# Designing an antibody Fv against an Lrp/AsnC family regulator

Our target is an Lrp/AsnC family transcriptional regulator from the TACK group, possibly a single domain of it.

Target sequence: MKSEKTVSAYVLITCDKGTEESVIEEIRHVDYVKEVQETFGAYNIIAKLVSRKAELIKKAISWQMRKISNVKSTLLLMEV

Starting Fv, each chain numbered sequentially: VH: QVQLVQSGAELKKPGSSVKVSCKASGYDFDDYIINWVKQAPGQGLEWIGRIDPIVDKKHYNQDFKDKATLTVDKSTNTAYMELSSLRSEDTAVYYCARSLFGILLDWGQGTLVTVSS VL: DIQMTQSPSTLSASVGDRVTITCKASENIDIYLSWYQQKPGKAPKLLIYGASILHTGVPSRFSGSGSGTDFTLTISSLQPDDFATYYCGQDFSPSLTFGQGTKVEVK

This is the structural model for those sequences.
Amino acid sequence: MKSEKTVSAYVLITCDKGTEESVIEEIRHVDYVKEVQETFGAYNIIAKLVSRKAELIKKAISWQMRKISNVKSTLLLMEV
Amino acid sequence: QVQLVQSGAELKKPGSSVKVSCKASGYDFDDYIINWVKQAPGQGLEWIGRIDPIVDKKHYNQDFKDKATLTVDKSTNTAYMELSSLRSEDTAVYYCARSLFGILLDWGQGTLVTVSS
Amino acid sequence: DIQMTQSPSTLSASVGDRVTITCKASENIDIYLSWYQQKPGKAPKLLIYGASILHTGVPSRFSGSGSGTDFTLTISSLQPDDFATYYCGQDFSPSLTFGQGTKVEVK
């Protein structure tokens, strides 16, 4: 049986107020990002990342997502 | 070893189209992004766009969004770039390259596309 | 788009020389810069990423430095295999851009 297991993760993101649309557009270009949308509450944005390796998702967050200037924090939630 | 093997040189008339292939081997195709880069004769490198094979997401250089179309076939580990409405300024060597995070790790050998009357 | 400007455009050097190539970004790109080597008729080859991290298999005579807008590629002792054109490229932006190239040729 050939199993192409993928791993999914959700990233909860806070950003500077009023910058949500521009931050969403930048996150859309981060490797492995499948979906990104605005949220209400303690976090402004949620992104879903999909890869075959959790390590690649973590590296995309640290290398690509955290460089976005209006991003204040990220919280990674790996899907079980 | 990672290999990206591109299709052979093409001689085309203005107004036609061309589809360049890039067959990948030696790695898990779905883990990496495929990019395309143009190099006109005697010129530097110009990024065309990239495609993520897992999430089927594409990003184009704005200068190429009406020129290039990127696709993948995961069953054959092959990426494709189609150039439409060919003009003389489209004459160039076109490279595919696999990347992580915008870092172009491994490159194909290049495909010369010549557009001439 | 972020413009990348290399200097010099052409550099004449001898085997054994220390060679320095610079790359300047039109805006702050932090450390998100790579260096590529291209020989005539061949594809580019990655040398350095993250401004200073040597790619696997690249000889230790190559080194990179810089952050922000000013970056340097150094070849500590030029070898015959090092005569080539070198390009910097940034991945800070979703749209990748490259410098215009620096040709290192025999003196």

Every structure and binding outcome here is a computed prediction, with no assay behind it.

## 1. Heavy D28I and heavy I33L

Predicted binding by this mutant surpasses that of our starting design. Heavy I28, in CDR-H1, gives up a salt bridge to target R52 but still rests against it, while heavy D31 picks up that bridge. Heavy L33 touches target D31, as isoleucine did. The arginine may be better served by its new partner. Both mutations carry forward into the running best.

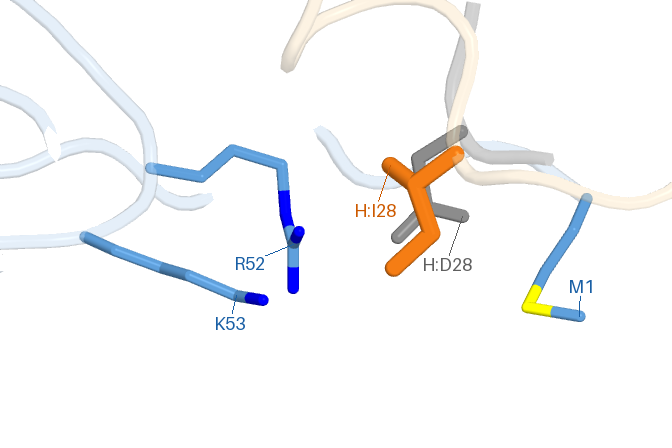
Heavy D28I near target M1, R52 and K53, with the old side chain gray, the new one orange and target residues blue. The close-ups each come from a single predicted structure, whose polar contacts are dashed; the text goes by what most predictions agree on, which may be fewer bonds.

## 2. Heavy V55Y and light D91Y

Swap these in and we get a far weaker predicted binder. Heavy 55 still meets target K34 and V50, and light 91 keeps its backbone hydrogen bond to target K67. However, heavy D52 loses its hydrogen bond to the target Y32 backbone, and heavy D31 leaves target L56. Perhaps the added bulk shifts the loops.

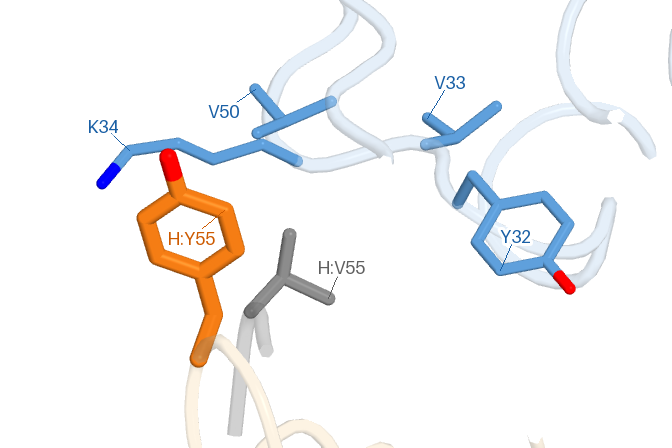
Heavy V55Y beside target Y32, V33, K34 and V50.

## 3. Heavy F101R and light I31L

Built from the running best, this mutant is predicted to be much the weaker binder. It has no reliable pose. Light I31 only grazed target W63, whereas heavy F101, in CDR-H3, lay against target D31, K59, A60, W63 and Q64. A positive charge probably suits that partly nonpolar, lysine-flanked surface poorly.

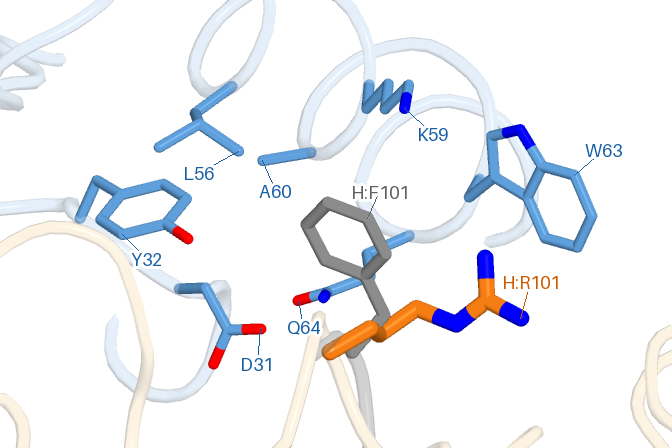
Heavy F101R among target D31, K59, A60, W63 and Q64.

## 4. Heavy D31L and heavy F101G

As for this pair, the binder is expected to bind far worse, again without a trustworthy pose. Leucine cannot make heavy D31's salt bridges to target R52 and K53, and glycine removes the ring at heavy 101. Either loss could be responsible.

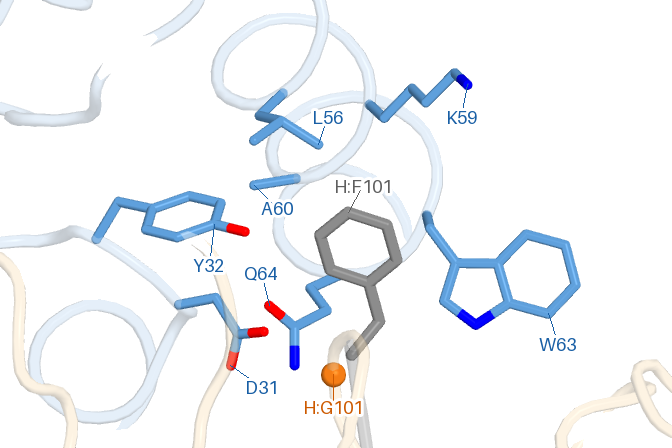
Heavy F101G, overlaid on the earlier design's pose, near target K59, A60 and W63.

## 5. Heavy D30E and light P94S

Following these mutations, the target should be bound better than by the running best, the model predicts. Heavy 30 drops its contact with target R52, light S94 touches target H29 as proline did, and light I31 settles against target W63. These small shifts offer no clear explanation. Both mutations carry forward.

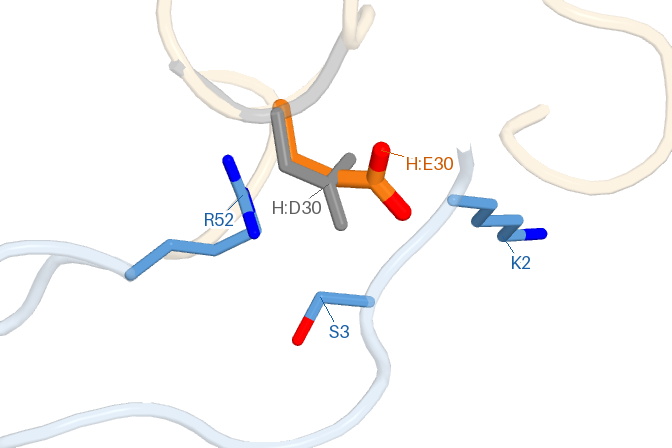
Heavy D30E near target K2, S3 and R52.

## 6. Heavy I28F and heavy H59F

Here, predicted binding holds about steady. Heavy F28 keeps target R52 but loses target M1. Heavy F59, in CDR-H2, trades a hydrogen bond to target H29 for packing against target R28 as well as H29. That bond looks dispensable, though gains and losses could cancel. The running best stays.

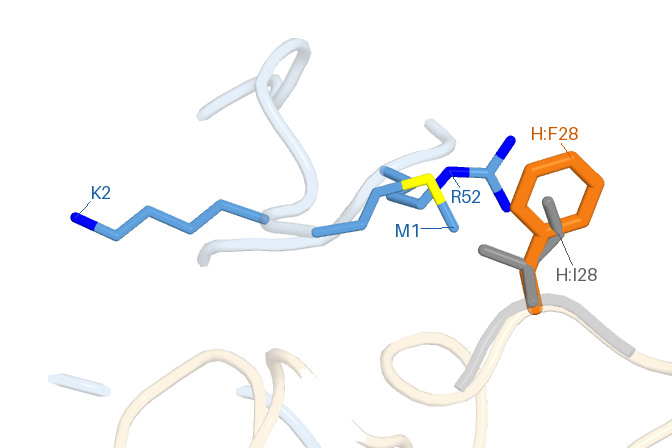
Heavy I28F beside target M1, K2 and R52.

## 7. Heavy I54F and light Y49D

Computed binding by this mutant trails far behind the running best. Heavy F54 reaches beyond target V50 and S51 to E4 and R52, while light 49, in the framework, loses its faint touch on target W63. Heavy I103 also leaves W63, and heavy D52 again loses its bond to the target Y32 backbone. The larger ring may be displacing its own loop.

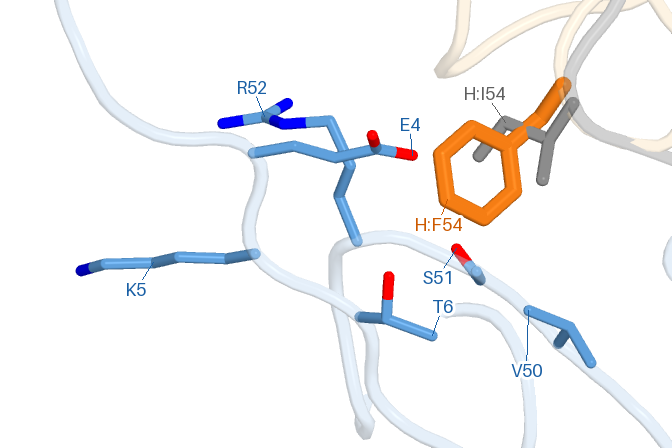
Heavy I54F near target E4, V50, S51 and R52.

## 8. Heavy D52R and heavy G102L

Make these swaps and the predicted binder is far weaker, with no dependable pose. Arginine replaces the short acid that bonded to the target Y32 backbone. Leucine adds bulk beside heavy F101, where glycine just brushed target Q64. Crowding at either site is plausible.

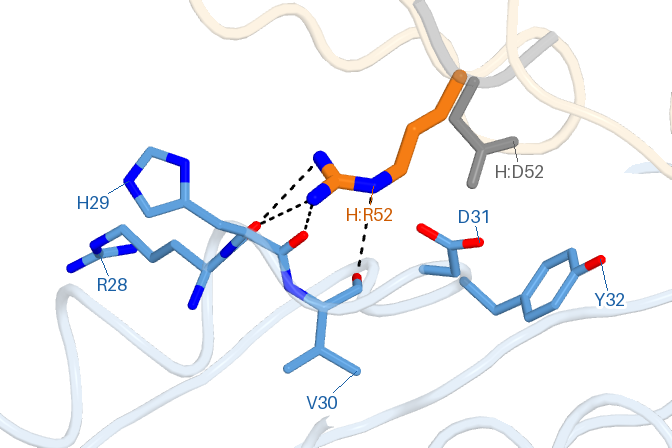
Heavy D52R beside target H29, D31 and Y32.

## 9. Heavy P53I and light D91N

Made from the running best, this mutant is the stronger predicted binder. Heavy 53 has no steady target contact before or after, and light 91 loses its backbone bond to target K67. Meanwhile, heavy I54 moves from target V50 to Y32, and heavy V55 gains target Y32 and V33, although heavy I103 and light I31 leave target W63. Removing proline may let CDR-H2 settle differently. Both mutations carry forward.

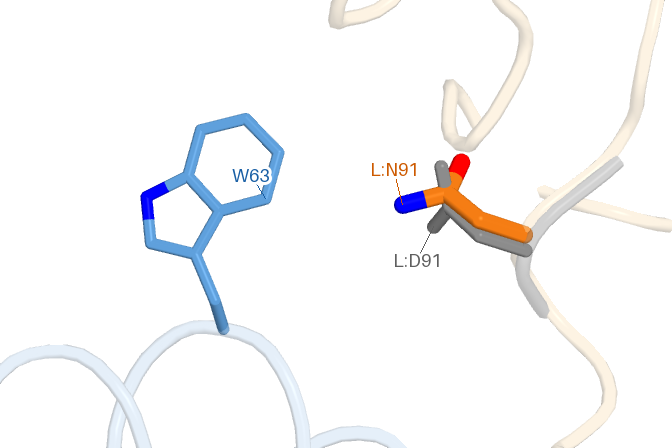
Light D91N near target W63.

## 10. Heavy D31Y and heavy H59T

With this pair, modelled binding ends up far worse. Heavy Y31 keeps its backbone bond to target Y32, but only packs against target R52 and K53, and leaves L56. Heavy T59 adds a hydrogen bond to target H29, and heavy E30 now pairs with target R52. Neither seems to make up for the missing acid.

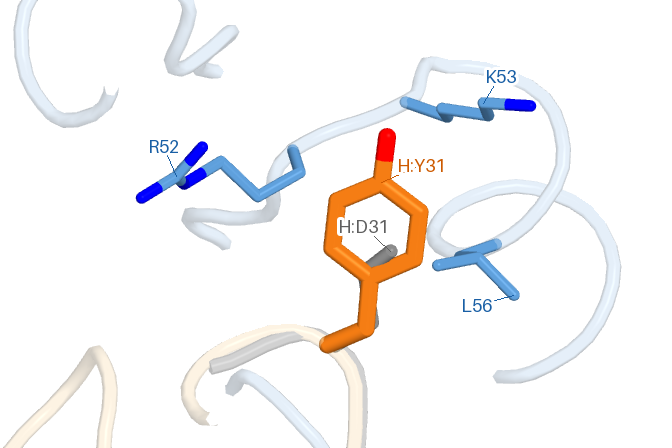
Heavy D31Y beside target R52, K53 and L56.

## 11. Heavy L33N and heavy K57S

After these mutations, we expect the target to be bound worse than by the running best. Heavy N33 swaps packing on target D31 for a hydrogen bond. Heavy S57 escapes lysine's repulsion with target R28 but forfeits the bond to its backbone. Heavy D52 now sits near like-charged target D31, and heavy D31 and L100 leave target L56. The lost packing and reach may outweigh the polar gain.

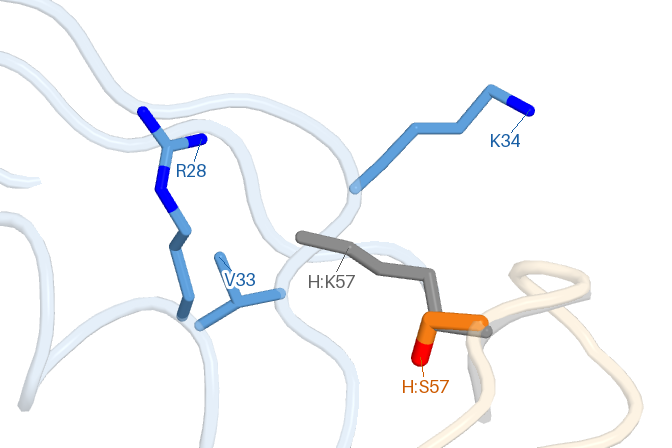
Heavy K57S near target R28, V33 and K34.

## 12. Heavy D31V and heavy L33K

This time, predicted binding worsens sharply. Heavy K33 forms a salt bridge with target D31, and heavy E30 with target R52. But heavy V31, despite keeping its backbone bond, loses the bridges to target R52 and K53 and the contact with L56. Again, charge pairs elsewhere seem a poor substitute.

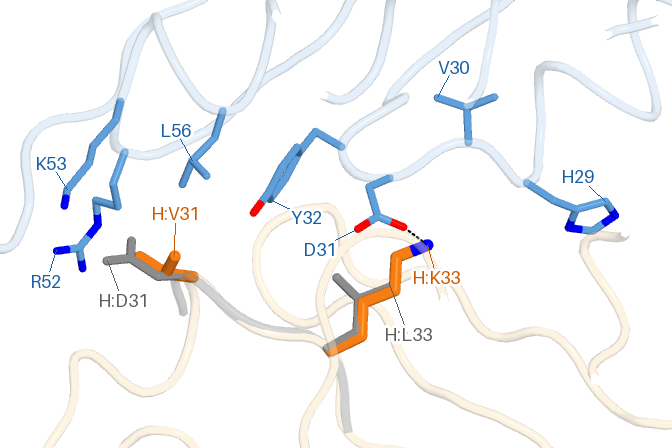
Heavy D31V and L33K near target D31, Y32, R52 and K53.

## 13. Heavy D31E and heavy D52F

Predicted binding by this mutant falls short of the running best. Heavy E31 keeps the charge, yet exchanges its salt bridges for hydrogen bonds to target S51 and the R52 backbone. Heavy F52 lies against target H29 and D31 but gives up the bond to the Y32 backbone. Aspartate's short reach may matter at both sites.

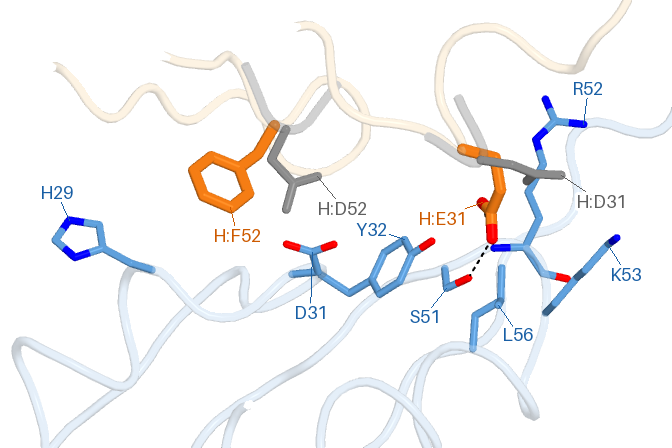
Heavy D31E and D52F near target H29, D31, Y32, S51 and R52.

## 14. Heavy L100M and light G50T

Swap these in and the design is predicted to bind much like the running best. Heavy M100 covers target L56 as leucine did, and light T50, in CDR-L2, makes fuller contact with target W63. Heavy D31 loses its bridge to target K53, which suggests that bridge is not essential. Neither mutation is kept.

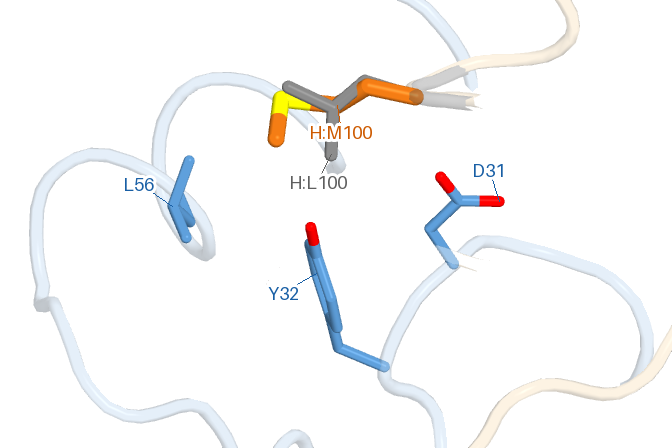
Heavy L100M beside target D31, Y32 and L56.

## 15. Heavy F101Y and light N91S

Derived from the running best, this mutant is predicted to be neither clearly stronger nor weaker. Heavy Y101 preserves the ring's contacts, adds target W63 and hydrogen-bonds to the target L56 backbone. Light S91 skims target K67 as asparagine did, and heavy D31 again loses its bridge to target K53. An aromatic ring at heavy 101 seems to be what counts. The running best stays.

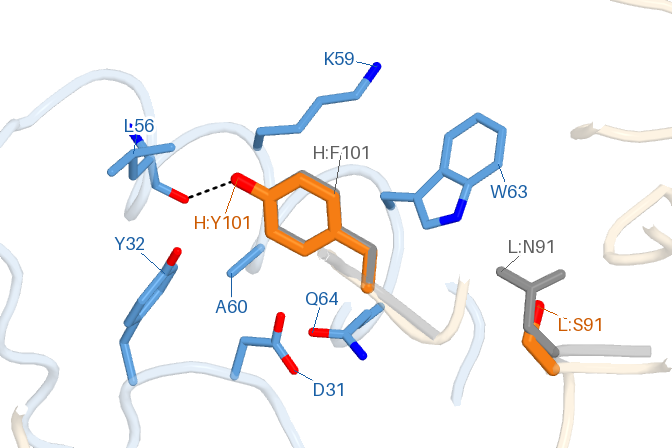
Heavy F101Y and light N91S, with target D31, L56, K59, A60, W63 and Q64.

## What this target wants

The overall best is mutant 9, carrying heavy D28I, D30E, I33L and P53I with light D91N and P94S. It is predicted to bind far better than the starting design, with a confidently modelled interface.

Its sequence: VH: QVQLVQSGAELKKPGSSVKVSCKASGYIFEDYLINWVKQAPGQGLEWIGRIDIIVDKKHYNQDFKDKATLTVDKSTNTAYMELSSLRSEDTAVYYCARSLFGILLDWGQGTLVTVSS VL: DIQMTQSPSTLSASVGDRVTITCKASENIDIYLSWYQQKPGKAPKLLIYGASILHTGVPSRFSGSGSGTDFTLTISSLQPDDFATYYCGQNFSSSLTFGQGTKVEVK

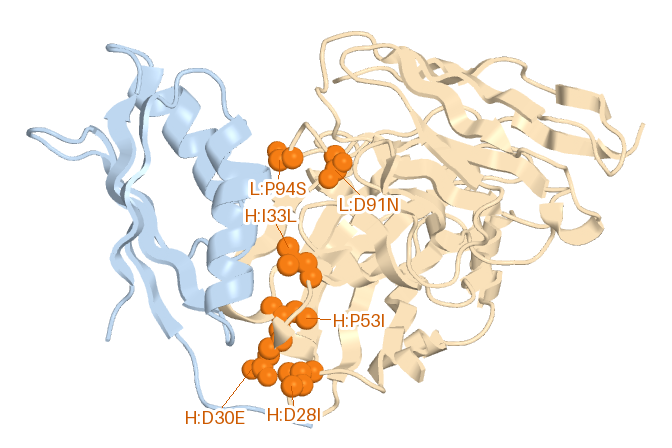
The final complex, target pale blue and binder pale orange, with side chains that differ from the start as orange spheres.

Because mutations came in pairs, each position's role is an inference. The predictions favor aspartate at heavy 31, facing target R52 and K53, and at heavy 52, bonding to the target Y32 backbone. They favor an aromatic ring at heavy 101 against the target helix bearing K59, A60 and Q64.

Around these, they favor aliphatic side chains: heavy L33 on target D31, heavy I54 and V55 around target Y32, and leucine or methionine at heavy 100 on target L56. Heavy K57 reaches the target R28 backbone, while light Y32 and F92 hold the target's W63 and K67 region.

They disfavor mutants that replace either key aspartate, remove the ring at heavy 101, or put aromatics at heavy 54 or 55. An extra salt bridge or hydrogen bond is no guarantee of better predicted binding when those central contacts are disturbed.